Client: The target is a STAS domain protein from a Cellulomonas species.

Target sequence: MTDTDHGPTGSTGSITVECGSPHTVVHLRGDVDATLREEASVAMGQALGASTPVVCDATDLRFIDSTGVAFLLQLRMATREAGLAMSLWDPRRVVGDLLDAVGMAGEIPESDAAPGGS

Starting minibinder: SLKAALIFLAQLLAWVYGELNPGADVEEVKKILKKMAEEGDYEGLEEFIDYVEEEADKRGKKIIKNIAKQMKKALKKFKKEQ

Modelled complex:
Amino acid sequence: MTDTDHGPTGSTGSITVECGSPHTVVHLRGDVDATLREEASVAMGQALGASTPVVCDATDLRFIDSTGVAFLLQLRMATREAGLAMSLWDPRRVVGDLLDAVGMAGEIPESDAAPGGS
Amino acid sequence: SLKAALIFLAQLLAWVYGELNPGADVEEVKKILKKMAEEGDYEGLEEFIDYVEEEADKRGKKIIKNIAKQMKKALKKFKKEQ
Repeated sequence: MTDTDHGPTGSTGSITVECGSPHTVVHLRGDVDATLREEASVAMGQALGASTPVVCDATDLRFIDSTGVAFLLQLRMATREAGLAMSLWDPRRVVGDLLDAVGMAGEIPESDAAPGGS
Repeated sequence: SLKAALIFLAQLLAWVYGELNPGADVEEVKKILKKMAEEGDYEGLEEFIDYVEEEADKRGKKIIKNIAKQMKKALKKFKKEQ
């Protein structure tokens, strides 16, 4: 089901960052698409500024489009340049199934476990 | 579907192009590449991927270069499955 709700930021999803140790968690929730461009920019800065390994948590992700995947790839490039590890926890395979379908499996390292209830 | 996967790949390719070319009109490039995908223009898409791969290599963008390589492999697989 597609939802075009444009709440306060004009989006029906969110990208939020929980900075911490031993890692920083980037939470992907709901519909992650171009309406979240500003949130993605803020999240990028927060995650890189925390200077700890990054785990993207897609537990509550419902939908992601090419813009959302581009954010994840951009984060991968930026974390690698900063010498930070990055992984994706994607238990329902929302991101992973898309990457498999387009032949890009493995471009974003996958986590074996949830990021510990952060 | 195969068509939907090809369109998704074209949209992602537009983003990859925009990463190499700051200031590019990524939405316009996306429309162009999406049309190629909708028309099954595998040669046009492959030529664009080759361009992106070469430019990424010249600029030392190793991750982008590898993404372009994987996109080319995926495109060739889609063509065989057609």

Consultant: Every structure and change in binding discussed here is predicted, not measured.

Client: What does W15E, in the binder's first helix, do?

Consultant: It outperforms the start by a wide margin in silico and becomes the working design. Tryptophan lies against the target's A70, L73, Q74 and M77. Glutamate keeps A70, reaches target S66, hydrogen-bonds to T67 and forms a salt bridge with R37. Binder E27 also pairs with that arginine, while binder K30 bonds to T67 but sits near R37's like charge. The gain plausibly comes from engaging this polar patch.

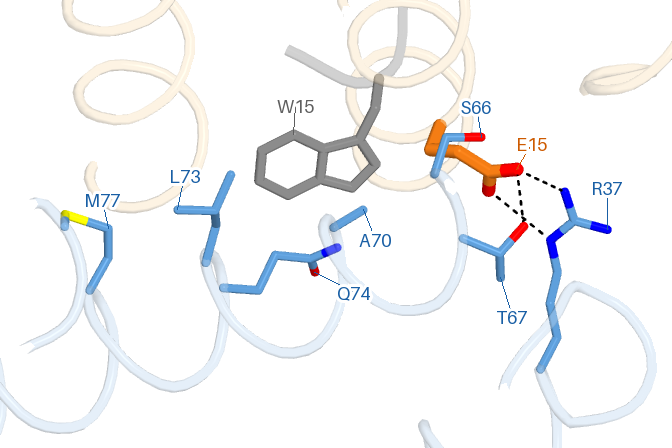
W15E, with the old side chain gray, the new one orange, and target residues including R37, T67 and M77 blue. Here and below, any dashes link polar atoms that lie close in one sampled model; the discussion ignores those that don't recur across predictions.

Client: And I63V, in the fourth helix?

Consultant: This mutant ranks higher and is carried forward. Valine retains isoleucine's contacts with target M77 and A78 and adds Q74. Still branched and hydrophobic but one carbon smaller, it may settle more easily against the target's helix.

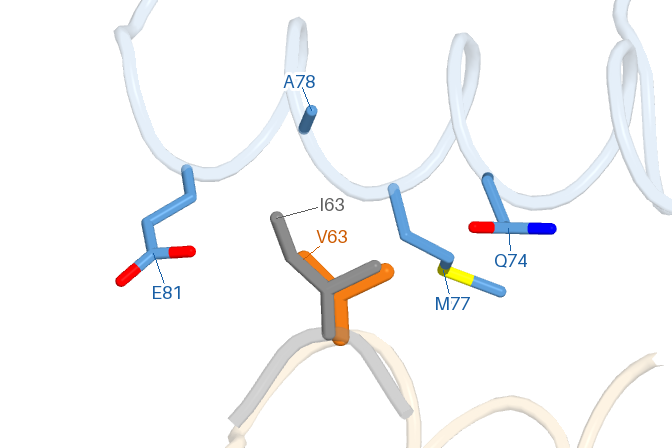
I63V beside target Q74, M77, A78 and E81.

Client: What about V63Y/Q70Y, both on that binder helix?

Consultant: The pair ranks far lower, so the working design stands. Y63 touches only target Q74, giving up M77 and A78. Y70 keeps glutamine's contact with target E107 and adds M77, while binder L12 trades target L73 for S66. The bulky rings may disturb the fit, though neither can be blamed alone.

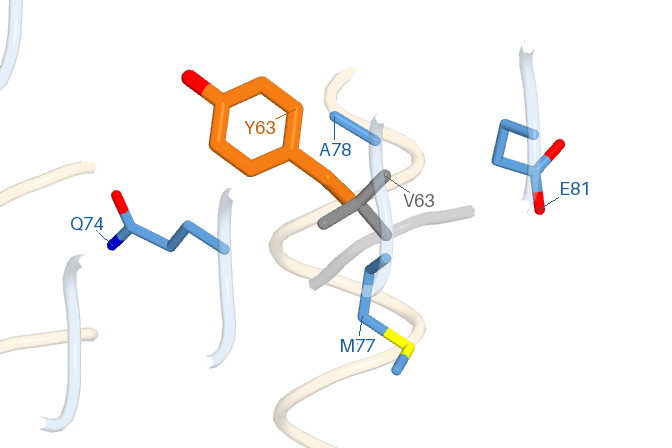
V63Y with target Q74, M77, A78 and E81.

Client: How does F8L, in the first helix, fare?

Consultant: It underperforms badly in silico, and F8 stays. Phenylalanine spans the target's D65, S66, V69, L98 and V102, whereas leucine only grazes A101 and V102. A new contact between binder F78 and target G103 does not compensate. This site seems to need the ring's reach and broad face as well as its hydrophobicity.

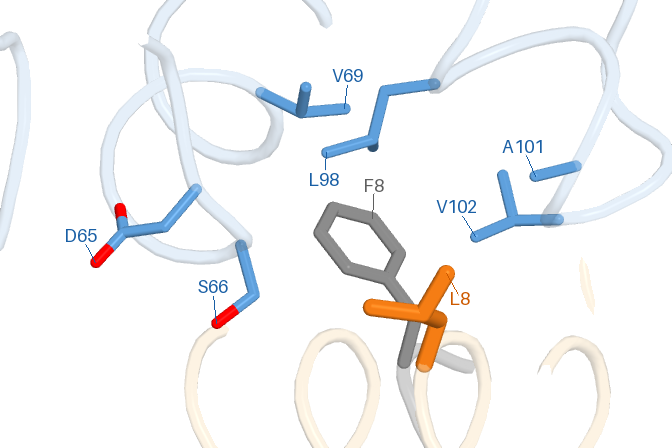
F8L among target D65, S66, V69, L98, A101 and V102.

Client: What happens with A74S, in the fourth helix?

Consultant: It ranks lower and is dropped. Alanine rests against target G103, while serine hydrogen-bonds to the backbone of V102 and G103. A hydroxyl must shed water to enter an interface, and these bonds may not repay that cost.

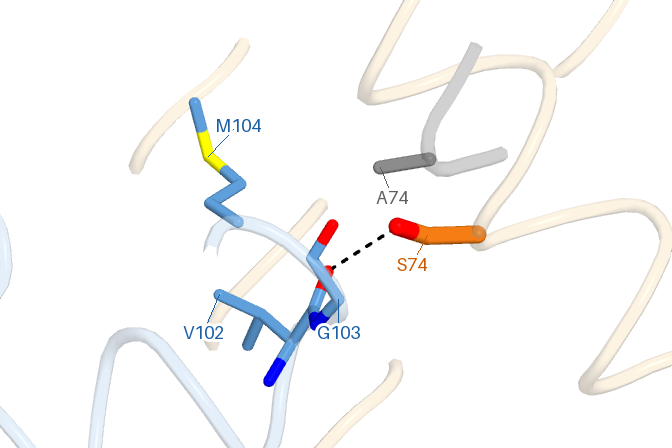
A74S next to target V102, G103 and M104.

Client: Suppose binder position 15 is shortened, with E15D?

Consultant: The ranking is about level, so E15 remains. Aspartate loses the salt bridge to target R37 but hydrogen-bonds to S66 and the backbone of T67. Binder E27's attraction to R37 disappears, as does binder K30's repulsion from it. This suggests that a polar fit around target S66 and T67 matters more than any particular salt bridge.

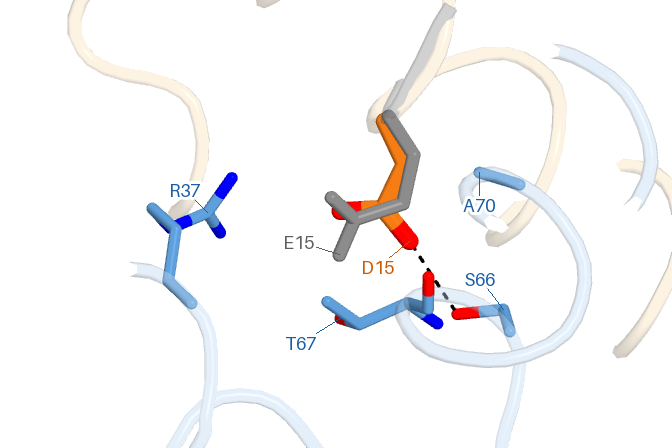
E15D with target R37, S66, T67 and A70.

Client: And K30Y, in the second helix?

Consultant: That mutant underperforms in silico, and lysine is kept. Tyrosine removes the like charge near target R37, but loses the hydrogen bond to T67 and finds no lasting partner. Binder E15, E27 and I67 also lose target A70, R37 and M77, respectively. These losses apparently outweigh new contacts elsewhere with target V102, G103 and E107.

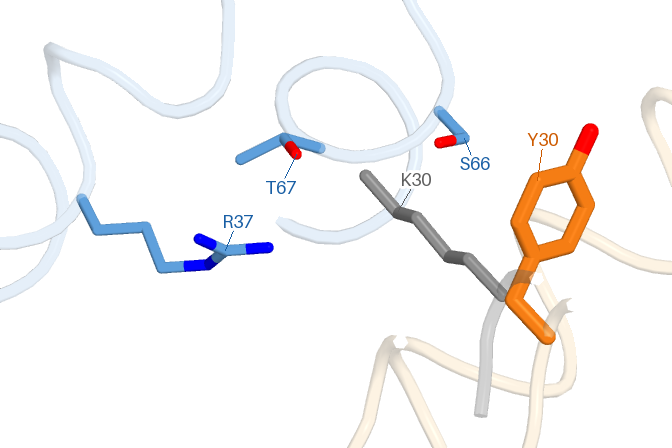
K30Y with target R37, S66 and T67.

Client: What does A24I do in the loop after the first helix?

Consultant: It ranks higher and joins the working design. Neither alanine nor isoleucine holds a contact with the target, although binder A5 now meets target V102. An effect on the binder's own shape is possible, but the contacts do not readily explain the gain.

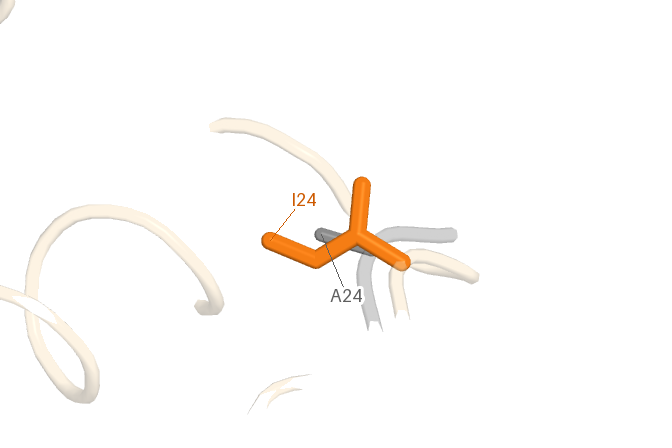
A24I, with no target residue near enough to draw.

Client: How about G18Y/Q70L, in the first and fourth helices?

Consultant: Together they outperform the working design in silico, and both are kept. Where glycine offers no stable contact, Y18 lies against target R37. Glutamine at 70 touches only target E107, while leucine also reaches the hydrophobic L73 and M104. Binder L12 gains target M104 and binder K77 bonds to the backbone of target G103, though binder E27 loses its salt bridge. Aromatic rings pair well with arginine, and leucine suits a nonpolar patch, so either substitution or both could be responsible.

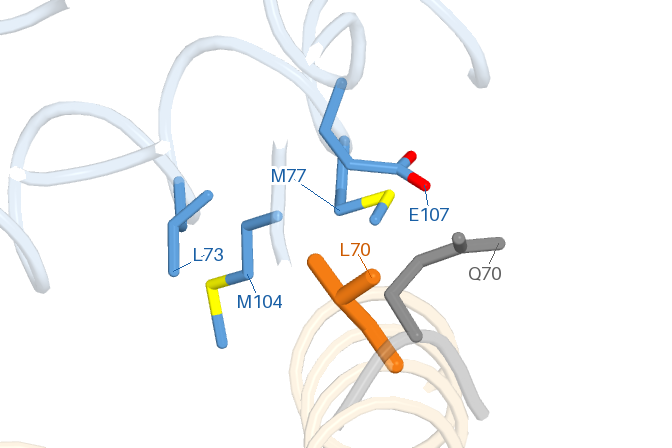
Q70L with target L73, M77, M104 and E107.

Client: What comes of I7V, in the first helix?

Consultant: It ranks about the same and is not adopted. Neither side chain engages the target, and binder A5 loses target V102 at no evident cost.

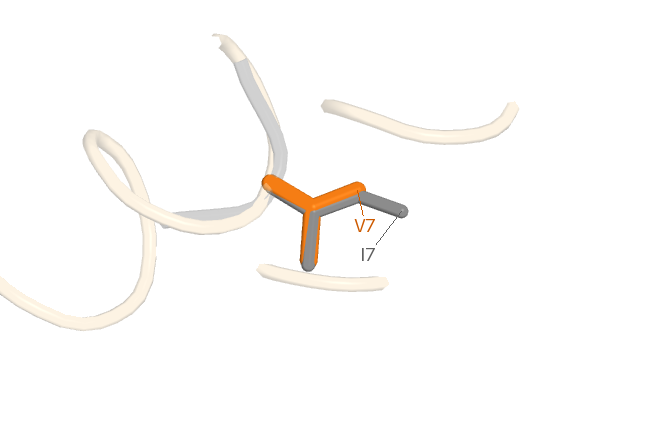
I7V, with no target residue within drawing range.

Client: And the loop substitution D25T?

Consultant: The result is essentially a tie, so D25 stays. Neither aspartate nor threonine maintains a target contact, and removing the charge seems unimportant.

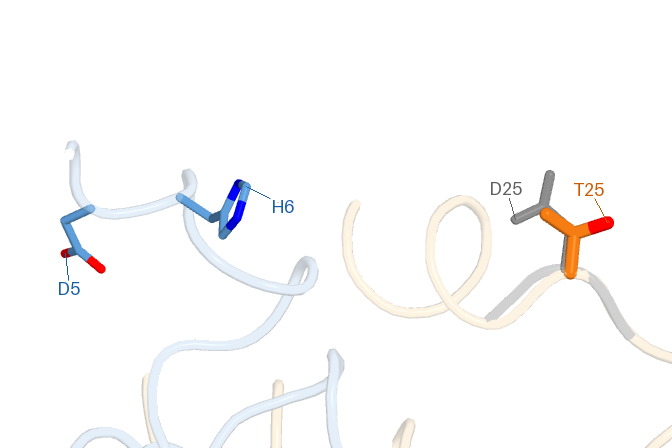
D25T with target D5 and H6.

Client: What about E19A, in the first helix?

Consultant: It performs on a par in silico, and E19 is retained. Glutamate leans on target Q74, which alanine only brushes. Binder K77 settles against target G103, while binder A5 loses target V102. The glutamate's contact probably contributes little.

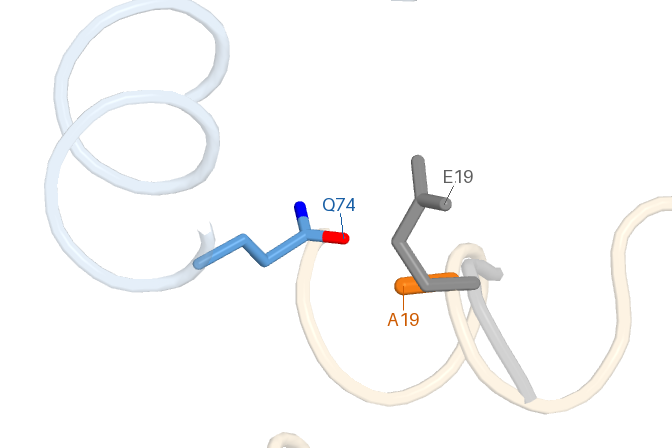
E19A beside target Q74.

Client: What if the loop's charge is reversed with D25K?

Consultant: The ranking hardly moves, leaving the working design as it is. Lysine, like aspartate, forms no persistent contact, even with the acidic target D5 in the vicinity.

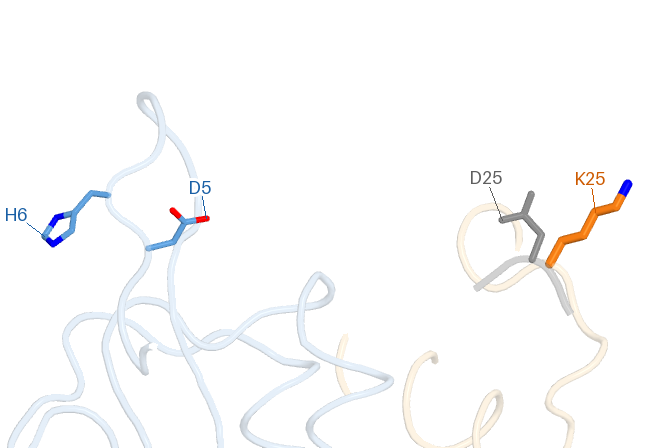
D25K with target D5 and H6.

Client: How does E27D, in the second helix, compare?

Consultant: It comes out roughly even and is set aside. Binder E27 no longer pairs with target R37 in the working design, and aspartate finds no partner either, so there is presumably little to lose.

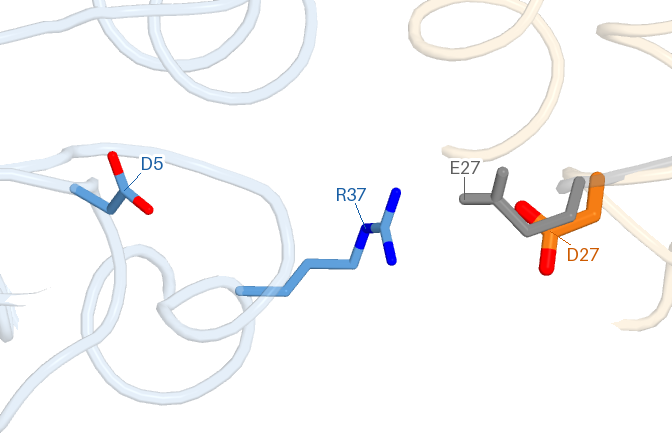
E27D with target D5 and R37.

Client: And L9G, in the first helix?

Consultant: There is no clear change in rank, so L9 stays. Leucine only skims target M104, and glycine only skims V102. Binder A5 shifts from target V102 to A101, binder L12 gains target S66, and binder N66 hydrogen-bonds to target E81. Glycine usually destabilizes helices, but no net penalty shows here.

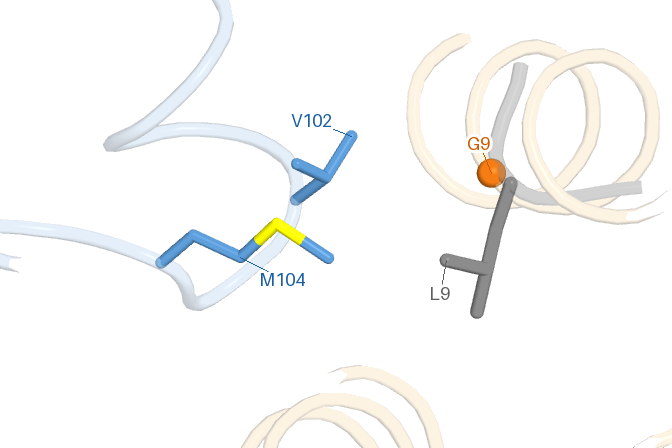
L9G near target V102 and M104.

Client: What does D25E do in the loop?

Consultant: It about matches the working design in silico and is not taken up. The longer acid still makes no lasting target contact, and binder I67 loses target M77. Like threonine and lysine, it suggests a tolerant position.

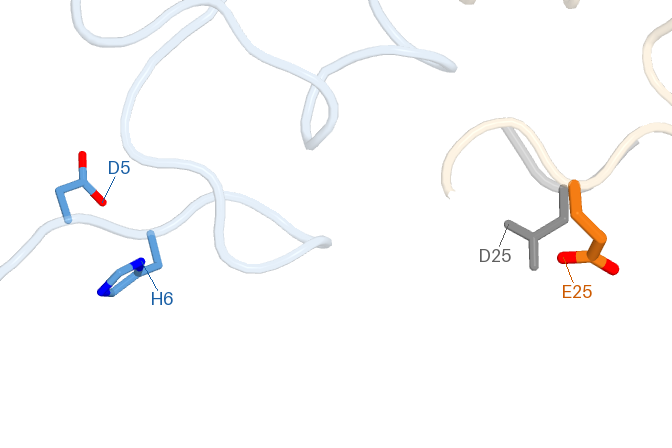
D25E with target D5 and H6.

Client: Which design is best overall?

Consultant: The one carrying W15E/G18Y/A24I/I63V/Q70L. It ranks far higher than the start, and its interface is predicted with confidence.

Its sequence: SLKAALIFLAQLLAEVYYELNPGIDVEEVKKILKKMAEEGDYEGLEEFIDYVEEEADKRGKKVIKNIAKLMKKALKKFKKEQ

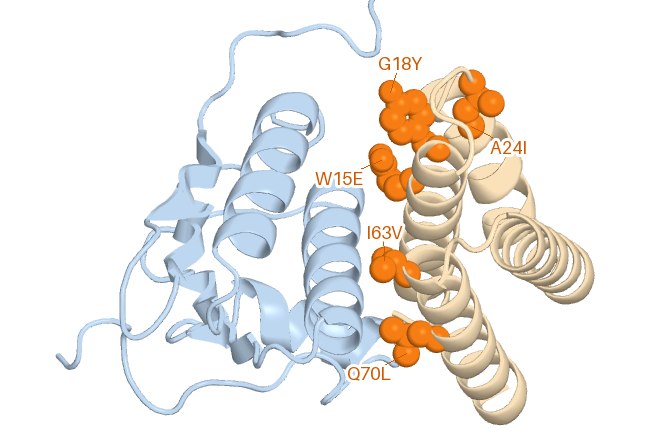
The whole final complex, with the target pale blue, the binder pale orange and the side chains that differ from the start as orange spheres.

Client: So what does this target want from a binder?

Consultant: The predictions favor a hydrophobic face built from the binder's first and fourth helices. Aromatic F8 covers target V69, L98 and V102, while binder L12 and I67 meet target L73, and binder F78 meets target V102. A compact valine at 63 suits target Q74, M77 and A78, and a small, nonpolar alanine at 74 suits the target loop at G103.

Beside that face, they favor an acidic residue at binder 15 for target S66 and T67, and lysine over tyrosine at 30. Binder Y18 and L70 are favored as a pair, and I24 for unclear reasons. They argue against returning to tryptophan at 15, shrinking F8 to leucine, placing serine at 74, or putting tyrosines at both 63 and 70. The substitutions tried at binder 7, 9, 19, 25 and 27 leave predicted binding about the same.